Interviewer: The target is an RNase H type-1 domain-containing protein from unclassified Candidatus Omnitrophota: MKNKRVEIYIDGGSRGNPGPAGIGVVILDERGKKIKDIAKYIGETTNNIAEYNALLYGLEEALIIRADEILINMDSELVAKQLSGDYRVKDSNIKPLFERALNMLKSFKGFEIKHIKREKNKEADKLVNKAINLASLI

The starting nanobody, numbered sequentially along its chain, is: EVQLVESGGGLVQPGGSLRLSCAASGFTFFVNSMSWVRQAPGKGLEWIGRIRNNGSTKYNPSLQSLVTISRDNSKNTLYLQMNSLRAEDTATYYCARYGLGSGEMDYWGQGTTVTVSS

Structure prediction before any mutation:
């Protein structure tokens, strides 16, 4: 079933900077019901790369489910301000991820990006921890 | 640096129409919601409306029939179309950007003055 509007919570993080890293994505329908969540270990990397990967996974999943409009919630001020253009992206490892994110945003009929407090992003944060914890059980 | 520059103000006769422009630079225009706000001489700020990146608008109910907000993301430009202007529409008109967090406006232009007078 096609979801016209979805709300997405993303979080990425590492244990150490760099260190073992994961991403968490929660996707809600128009009525606030969870459609999907993603917890994925992404190897050893930095916090900022993890945040951008979380964004990209969230955007890709929104495209897969054919969402027309999206609201993206993130607690990273840096990523939010880089997307808005308030902060320049200088890091050569971040720049390709940033450019890909902007290009993917153009694919939606509408989108909104919100910078939220960490207290409001707890489920995505739990998915990050779940991903990293599961990877440590090998 | 964020810049918002309004233009298109001036003297117009009652019943006339006017289109204001706001040129945006120094930020990623298509990511941000935008607003028009006006201030009549000796009065407080009056919110006119806001427009999302997809063109979706919301208006002050008291002005909804008189104004149309639009945007051209390829030109980084916000527009305000005003019709059937009256003397009470005399004001300085400001372009503003919404921040991504609280829904508050964080950057404002210098404004352009519209005078409705015969």
């Amino acid at each position: 079933m096609k979801n016209k509007r979805v709300e997405i919570y993303i979080d990425g993080g590492s244990r150490g900077n760099p260190g073992p890293a994961g991403i968490g994505v929660v996707i809600l329908d128009e009525r606030g019901k969870k459609i999907k969540d993603i917890a994925k270990y992404i190897g050893e990397t930095t916090n900022n790369i993890a945040e951008y990967n979380a964004l990209l996974y969230g955007l890709e999943e929104a495209l897969i489910i054919r969402a027309d409009e999206i609201l993206i919630n993130m607690d990273s001020e840096l990523v939010a301000k880089q997307l808005s253009g308030d902060y320049r992206v200088k890091d050569s490892n971040i720049k390709p991820l940033f450019e890909r994110a902007l290009n993917m945003l153009k694919s939606f009929k509408g989108f909104e990006i919100k910078h939220i407090k960490r207290e409001k992003n707890k489920e995505a944060d739990k998915l990050v921890n779940k991903a990293i914890n599961l990877a440590s059980l090998i | 640096e964020v810049q918002l520059v309004e233009s298109g103000g001036g003297l117009v006769q009652p019943g006339g129409s006017l289109r204001l422009s706001c040129a945006a630079s120094g930020f990623t225009f298509f990511v941000n919601s935008m607003s028009w706000v006006r201030q009549a001489p000796g009065k407080g700020l009056e919110w006119i409306g806001r427009i999302r990146n997809n063109g979706s608008t919301k208006y002050n109910p008291s002005l909804q029939s008189l104004v149309t907000i639009s945007r051209d993301n390829s030109k980084n430009t916000l527009y305000l179309q005003m019709n059937s202007l009256r003397a009470e529409d005399t004001a300085t008109y400001y372009c503003a950007r919404y921040g991504l967090g609280s829904g508050e406006m964080d950057y404002w232009g210098q404004g352009t003055t519209v005078t409705v007078s015969s």

Designer: All structures and binding effects here are predictions from modelled interfaces, not measurements.

Interviewer: Is the nanobody mutant S33F with G101S a gain, a loss or neutral for binding?

Designer: A large predicted gain, so it becomes the working design. In CDR1, S33 has no stable contact, whereas the phenylalanine ring rests against target E112. In CDR3, S101 turns a glancing touch on target H115 into a hydrogen bond. Binder R52 also gains a salt bridge to target E69, and binder N54 a hydrogen bond to the target's K109 backbone. Neither mutation can be credited separately here.

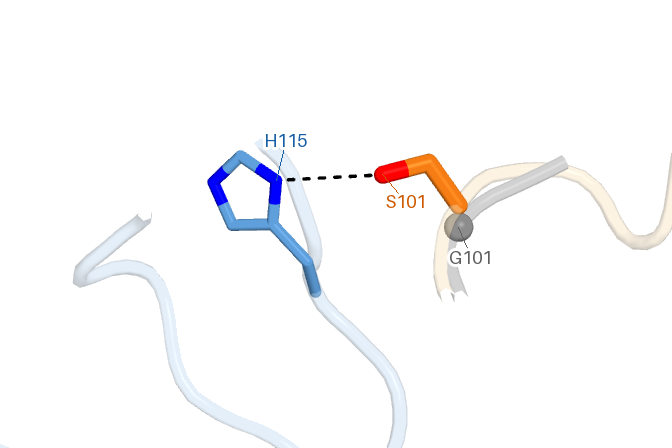
G101S is shown beside target H115, with the old residue gray, the new one orange and the target blue. Only one of the repeated predictions is pictured each time, with dashes for its possible hydrogen bonds; the text goes by what most predictions agree on, which may be fewer bonds.

Interviewer: Does N32T with F33R outperform the working design?

Designer: No, it is predicted to underperform. R33 keeps the packing on target E112 and adds a salt bridge, but T32 drops asparagine's hydrogen bond to the target's S84 backbone. Binder V31 also comes away from target L83 and S84. Those losses may outweigh the new charge pair.

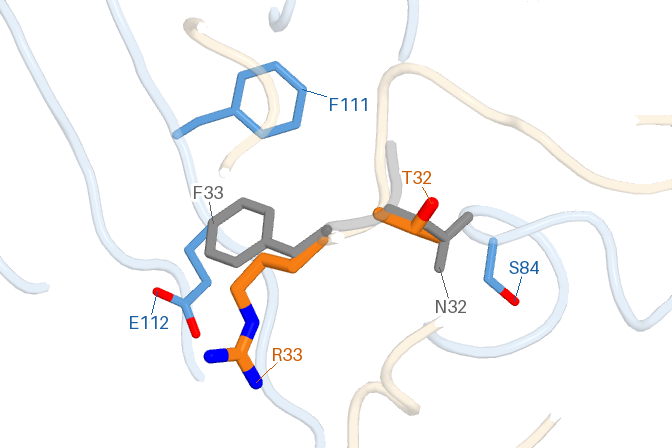
F33R and N32T appear with target S84, F111 and E112.

Interviewer: What is G26V with R97E likely to do to binding?

Designer: Greatly diminish it, by prediction. The mutant has no reliable modelled pose, so its contacts are unknown. G26 only grazes target G85, while R97 forms a salt bridge with target D86. Glutamate could repel that aspartate, though losing a flexible glycine may also matter.

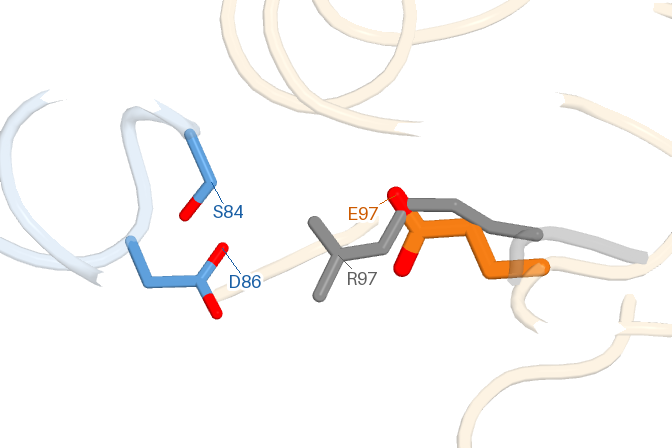
R97E is shown near target S84 and D86, with the mutant overlaid on the working design's pose.

Interviewer: Is N32H with R52E worse at binding?

Designer: No, it is predicted to be about equivalent. Histidine keeps the hydrogen bond to the target's S84 backbone and adds packing there, while E52 in CDR2 loses the salt bridge to target E69. Either that bridge matters little or the changes offset each other.

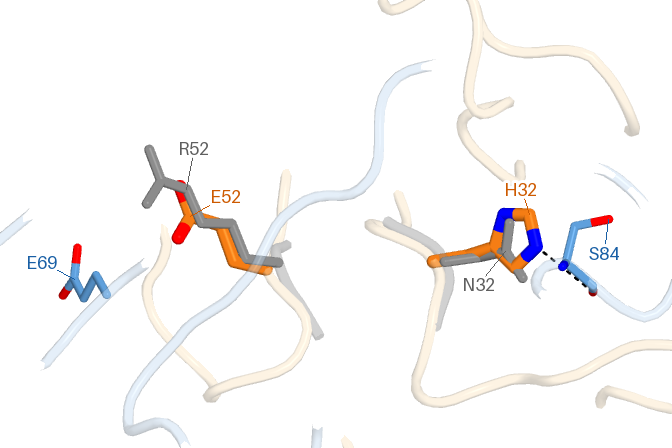
N32H and R52E appear with target E69 and S84.

Interviewer: If N53T were the only difference, would binding remain the same?

Designer: No, it is expected to decrease. Both side chains lie against target F111, and both residues hydrogen-bond to its backbone, so the local contacts don't explain it. Binder V31 does lose its packing on target L83, perhaps because branched threonine nudges the neighbouring loop.

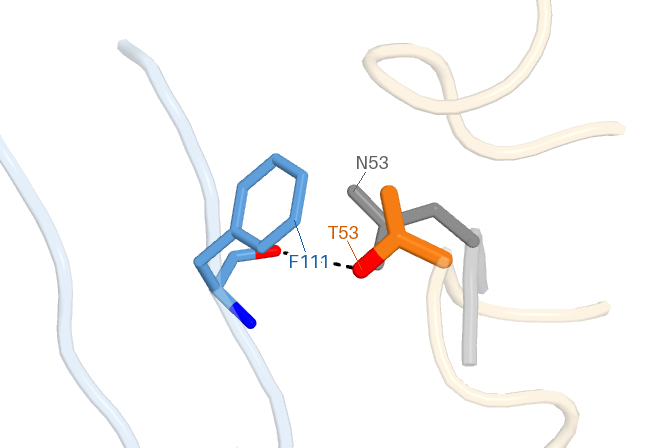
N53T is shown beside target F111.

Interviewer: How would you label N32M: gain, loss or neutral?

Designer: A large predicted gain, and it joins the working design. Methionine trades the hydrogen bond to the target's S84 backbone for packing against that residue, while binder T28, V31 and L100 stop packing there. A flexible, nonpolar chain may fill this space better than those neighbours do.

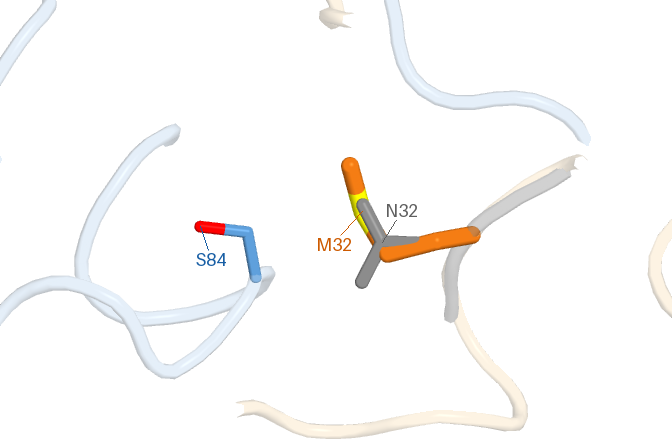
N32M is shown beside target S84.

Interviewer: Is it fair to say R52L with N53T beats this working design?

Designer: No, its predicted binding is weaker. Leucine removes a possible repulsion from target R5 but also the salt bridge to target E69. T53 keeps its contacts with target F111, and binder V31 again leaves target L83. Since N53T hurts alone, leucine isn't necessarily to blame.

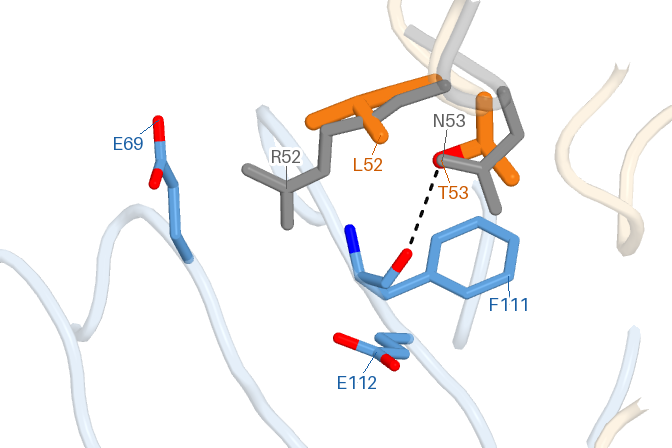
N53T and R52L appear with target E69, F111 and E112.

Interviewer: What is L100M likely to do?

Designer: Next to nothing, by prediction, so leucine stays. Both residues nestle against target A80 and I113 and form a backbone-to-backbone hydrogen bond with target H115. Methionine also reaches target S84, with no evident benefit.

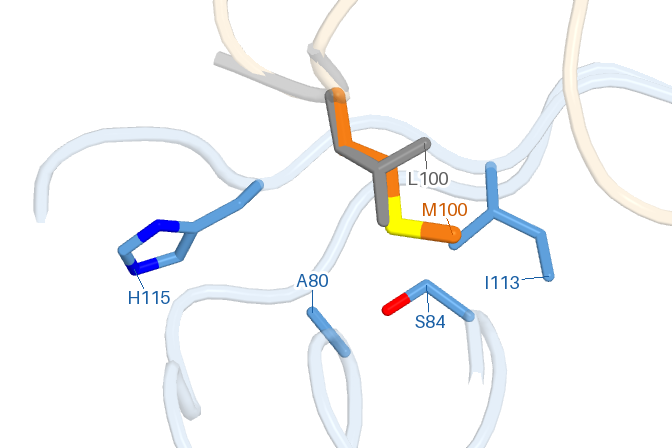
L100M is shown among target A80, S84, I113 and H115.

Interviewer: Is M32F with L100M worse than the working design?

Designer: Yes, it is predicted to be far worse. F32 still meets target S84, but M100 contacts target S84 in place of A80, and binder V31 loses target L83. With L100M neutral alone, suspicion falls on the ring.

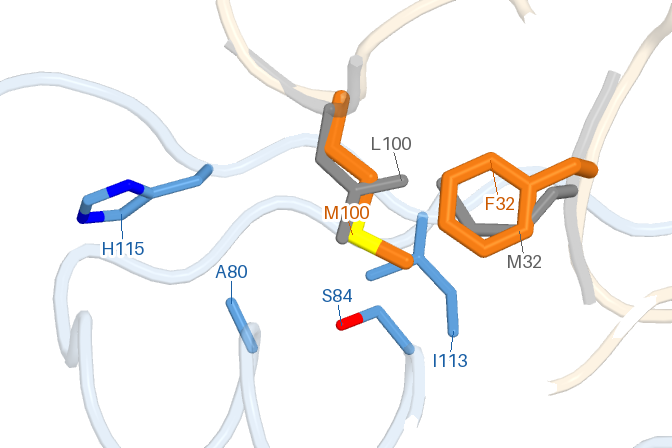
L100M and M32F appear with target A80, S84, I113 and H115.

Interviewer: With M32F as the only difference, would binding hold steady?

Designer: No, predicted binding falls sharply. Phenylalanine contacts target S84 as methionine does, yet binder V31 and L100 lose their packing on target L83 and A80, respectively. I infer that the rigid ring crowds this spot and displaces its neighbours.

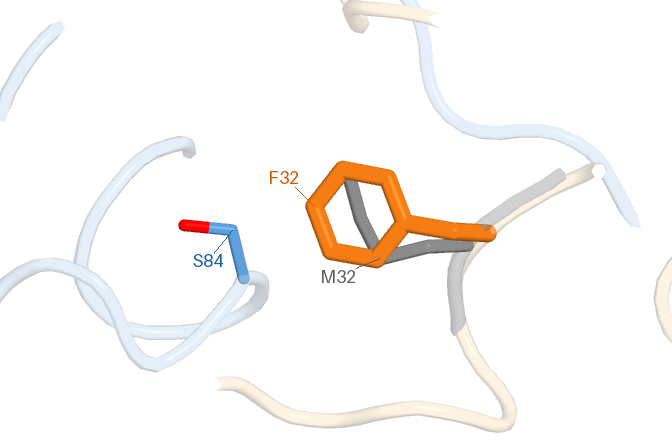
M32F is shown beside target S84.

Interviewer: Gain, loss or neutral for G26R with S101G?

Designer: Neutral in the prediction, so the working design stands. R26 only brushes target G85, as glycine does. G101 gives up the hydrogen bond to target H115, which suggests that bond contributes little.

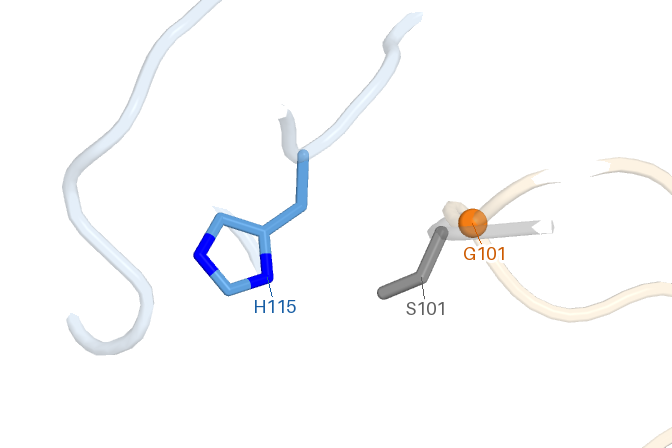
S101G is shown beside target H115.

Interviewer: Does V31I with R97Y outperform the working design?

Designer: No, it is predicted to underperform badly. I31 keeps target L83 and F111 and adds I113, but Y97 forfeits the salt bridge to target D86 and finds no lasting partner. Binder Y107 gains a hydrogen bond to that aspartate, probably a poor substitute, although the larger I31 could share the blame.

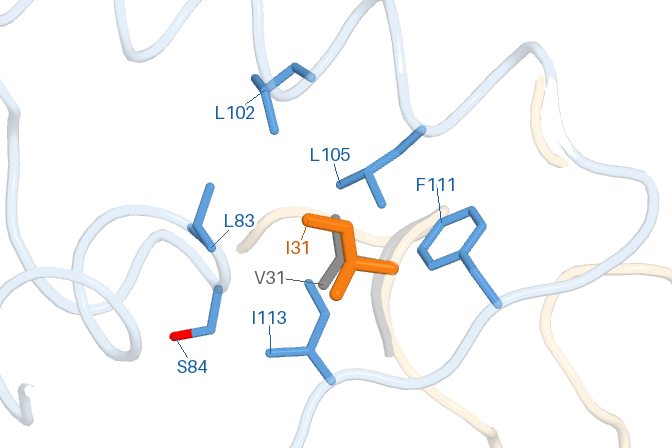
V31I is shown among target residues including L83, F111 and I113.

Interviewer: What should G26Y with F30Q do to binding?

Designer: Diminish it, according to the prediction. Position 26 still only skims target G85. F30 lies against target L102, K106 and F111, whereas glutamine hardly reaches the latter two, and binder V31 loses target L83. Taking a ring off this largely nonpolar patch is the likelier cause.

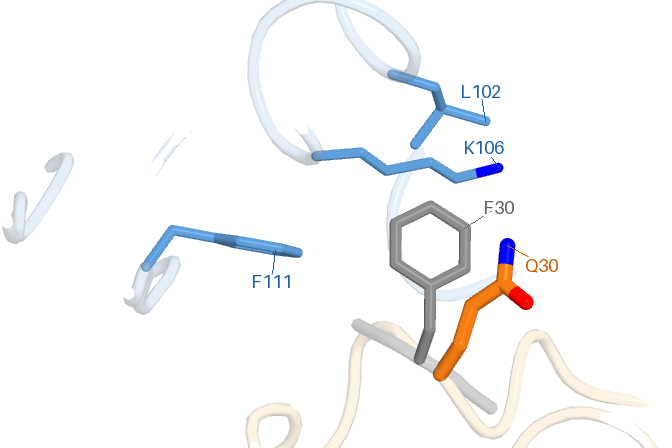
F30Q appears with target L102, K106 and F111.

Interviewer: Is S101D worse at binding?

Designer: No, it is predicted to be on par, and serine stays. Aspartate rests against target H115 instead of hydrogen-bonding to it, another sign that this position is tolerant.

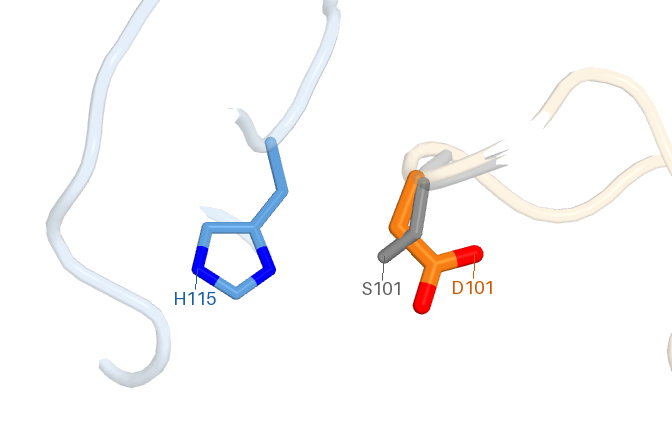
S101D is shown beside target H115.

Interviewer: Would binding remain the same with N53T and L100Q?

Designer: No, it is expected to decrease. Q100 keeps its hold on target A80 and H115 and adds a hydrogen bond to the A80 backbone, but loses nonpolar target I113. T53 retains target F111, while binder V31 again loses target L83. N53T is already unfavorable, so glutamine's own effect is unclear.

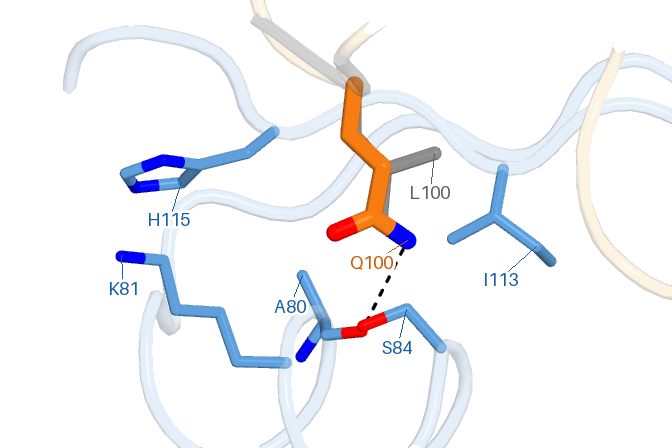
L100Q is shown among target A80, K81, S84, I113 and H115.

Interviewer: Is F33S with S101G a gain, a loss or neutral?

Designer: A predicted loss. The packing on target E112 and the hydrogen bond to target H115 disappear, as do the links from binder R52 and N54 to target E69 and K109. Since S101G is tolerated alongside G26R, F33 probably matters more, perhaps by also positioning CDR2.

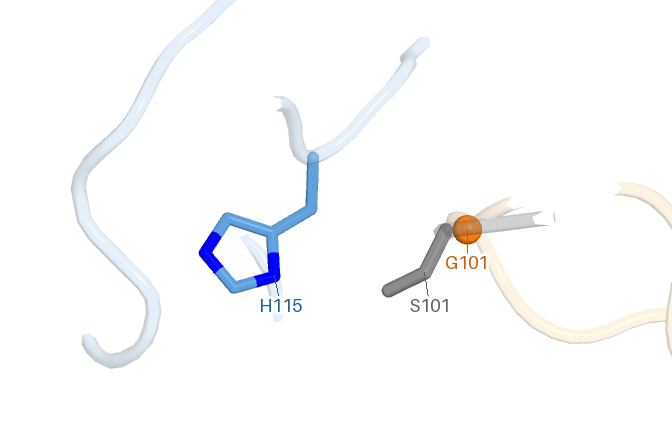
S101G appears next to target H115.

Interviewer: Which design is best overall?

Designer: The one carrying N32M, S33F and G101S. It has a confidently modelled interface and is predicted to bind far better than the start: EVQLVESGGGLVQPGGSLRLSCAASGFTFFVMFMSWVRQAPGKGLEWIGRIRNNGSTKYNPSLQSLVTISRDNSKNTLYLQMNSLRAEDTATYYCARYGLSSGEMDYWGQGTTVTVSS

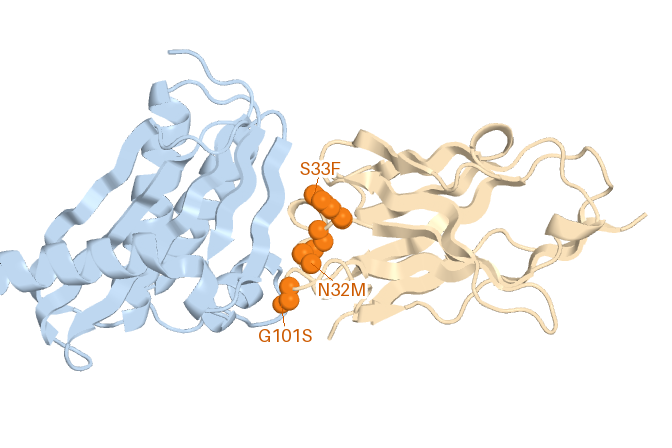
The final complex shows the target in pale blue and the binder in pale orange, with side chains that differ from the start as orange spheres.

Interviewer: What does this target want from a binder?

Designer: The predictions favor a well-fitted, nonpolar CDR1: an aromatic ring at 30 against target L102, K106 and F111, valine at 31 against target L83 and F111, flexible methionine at 32 over target S84, and phenylalanine at 33 on target E112. Around that, they favor asparagine at 53 by the target's F111 backbone, leucine or methionine at 100 against target A80 and I113, and apparently a positive charge at 97 facing target D86. The cases for 30, 31, 33 and 97 rest on paired mutations. Binder position 101 looks permissive, as 26 and 52 may be.

They disfavor phenylalanine at 32, threonine at 53 and, probably, removing the charge at 97 or the ring at 30. Many poorer mutants also pull binder V31 off target L83, so an added contact is most promising when it leaves that packing intact.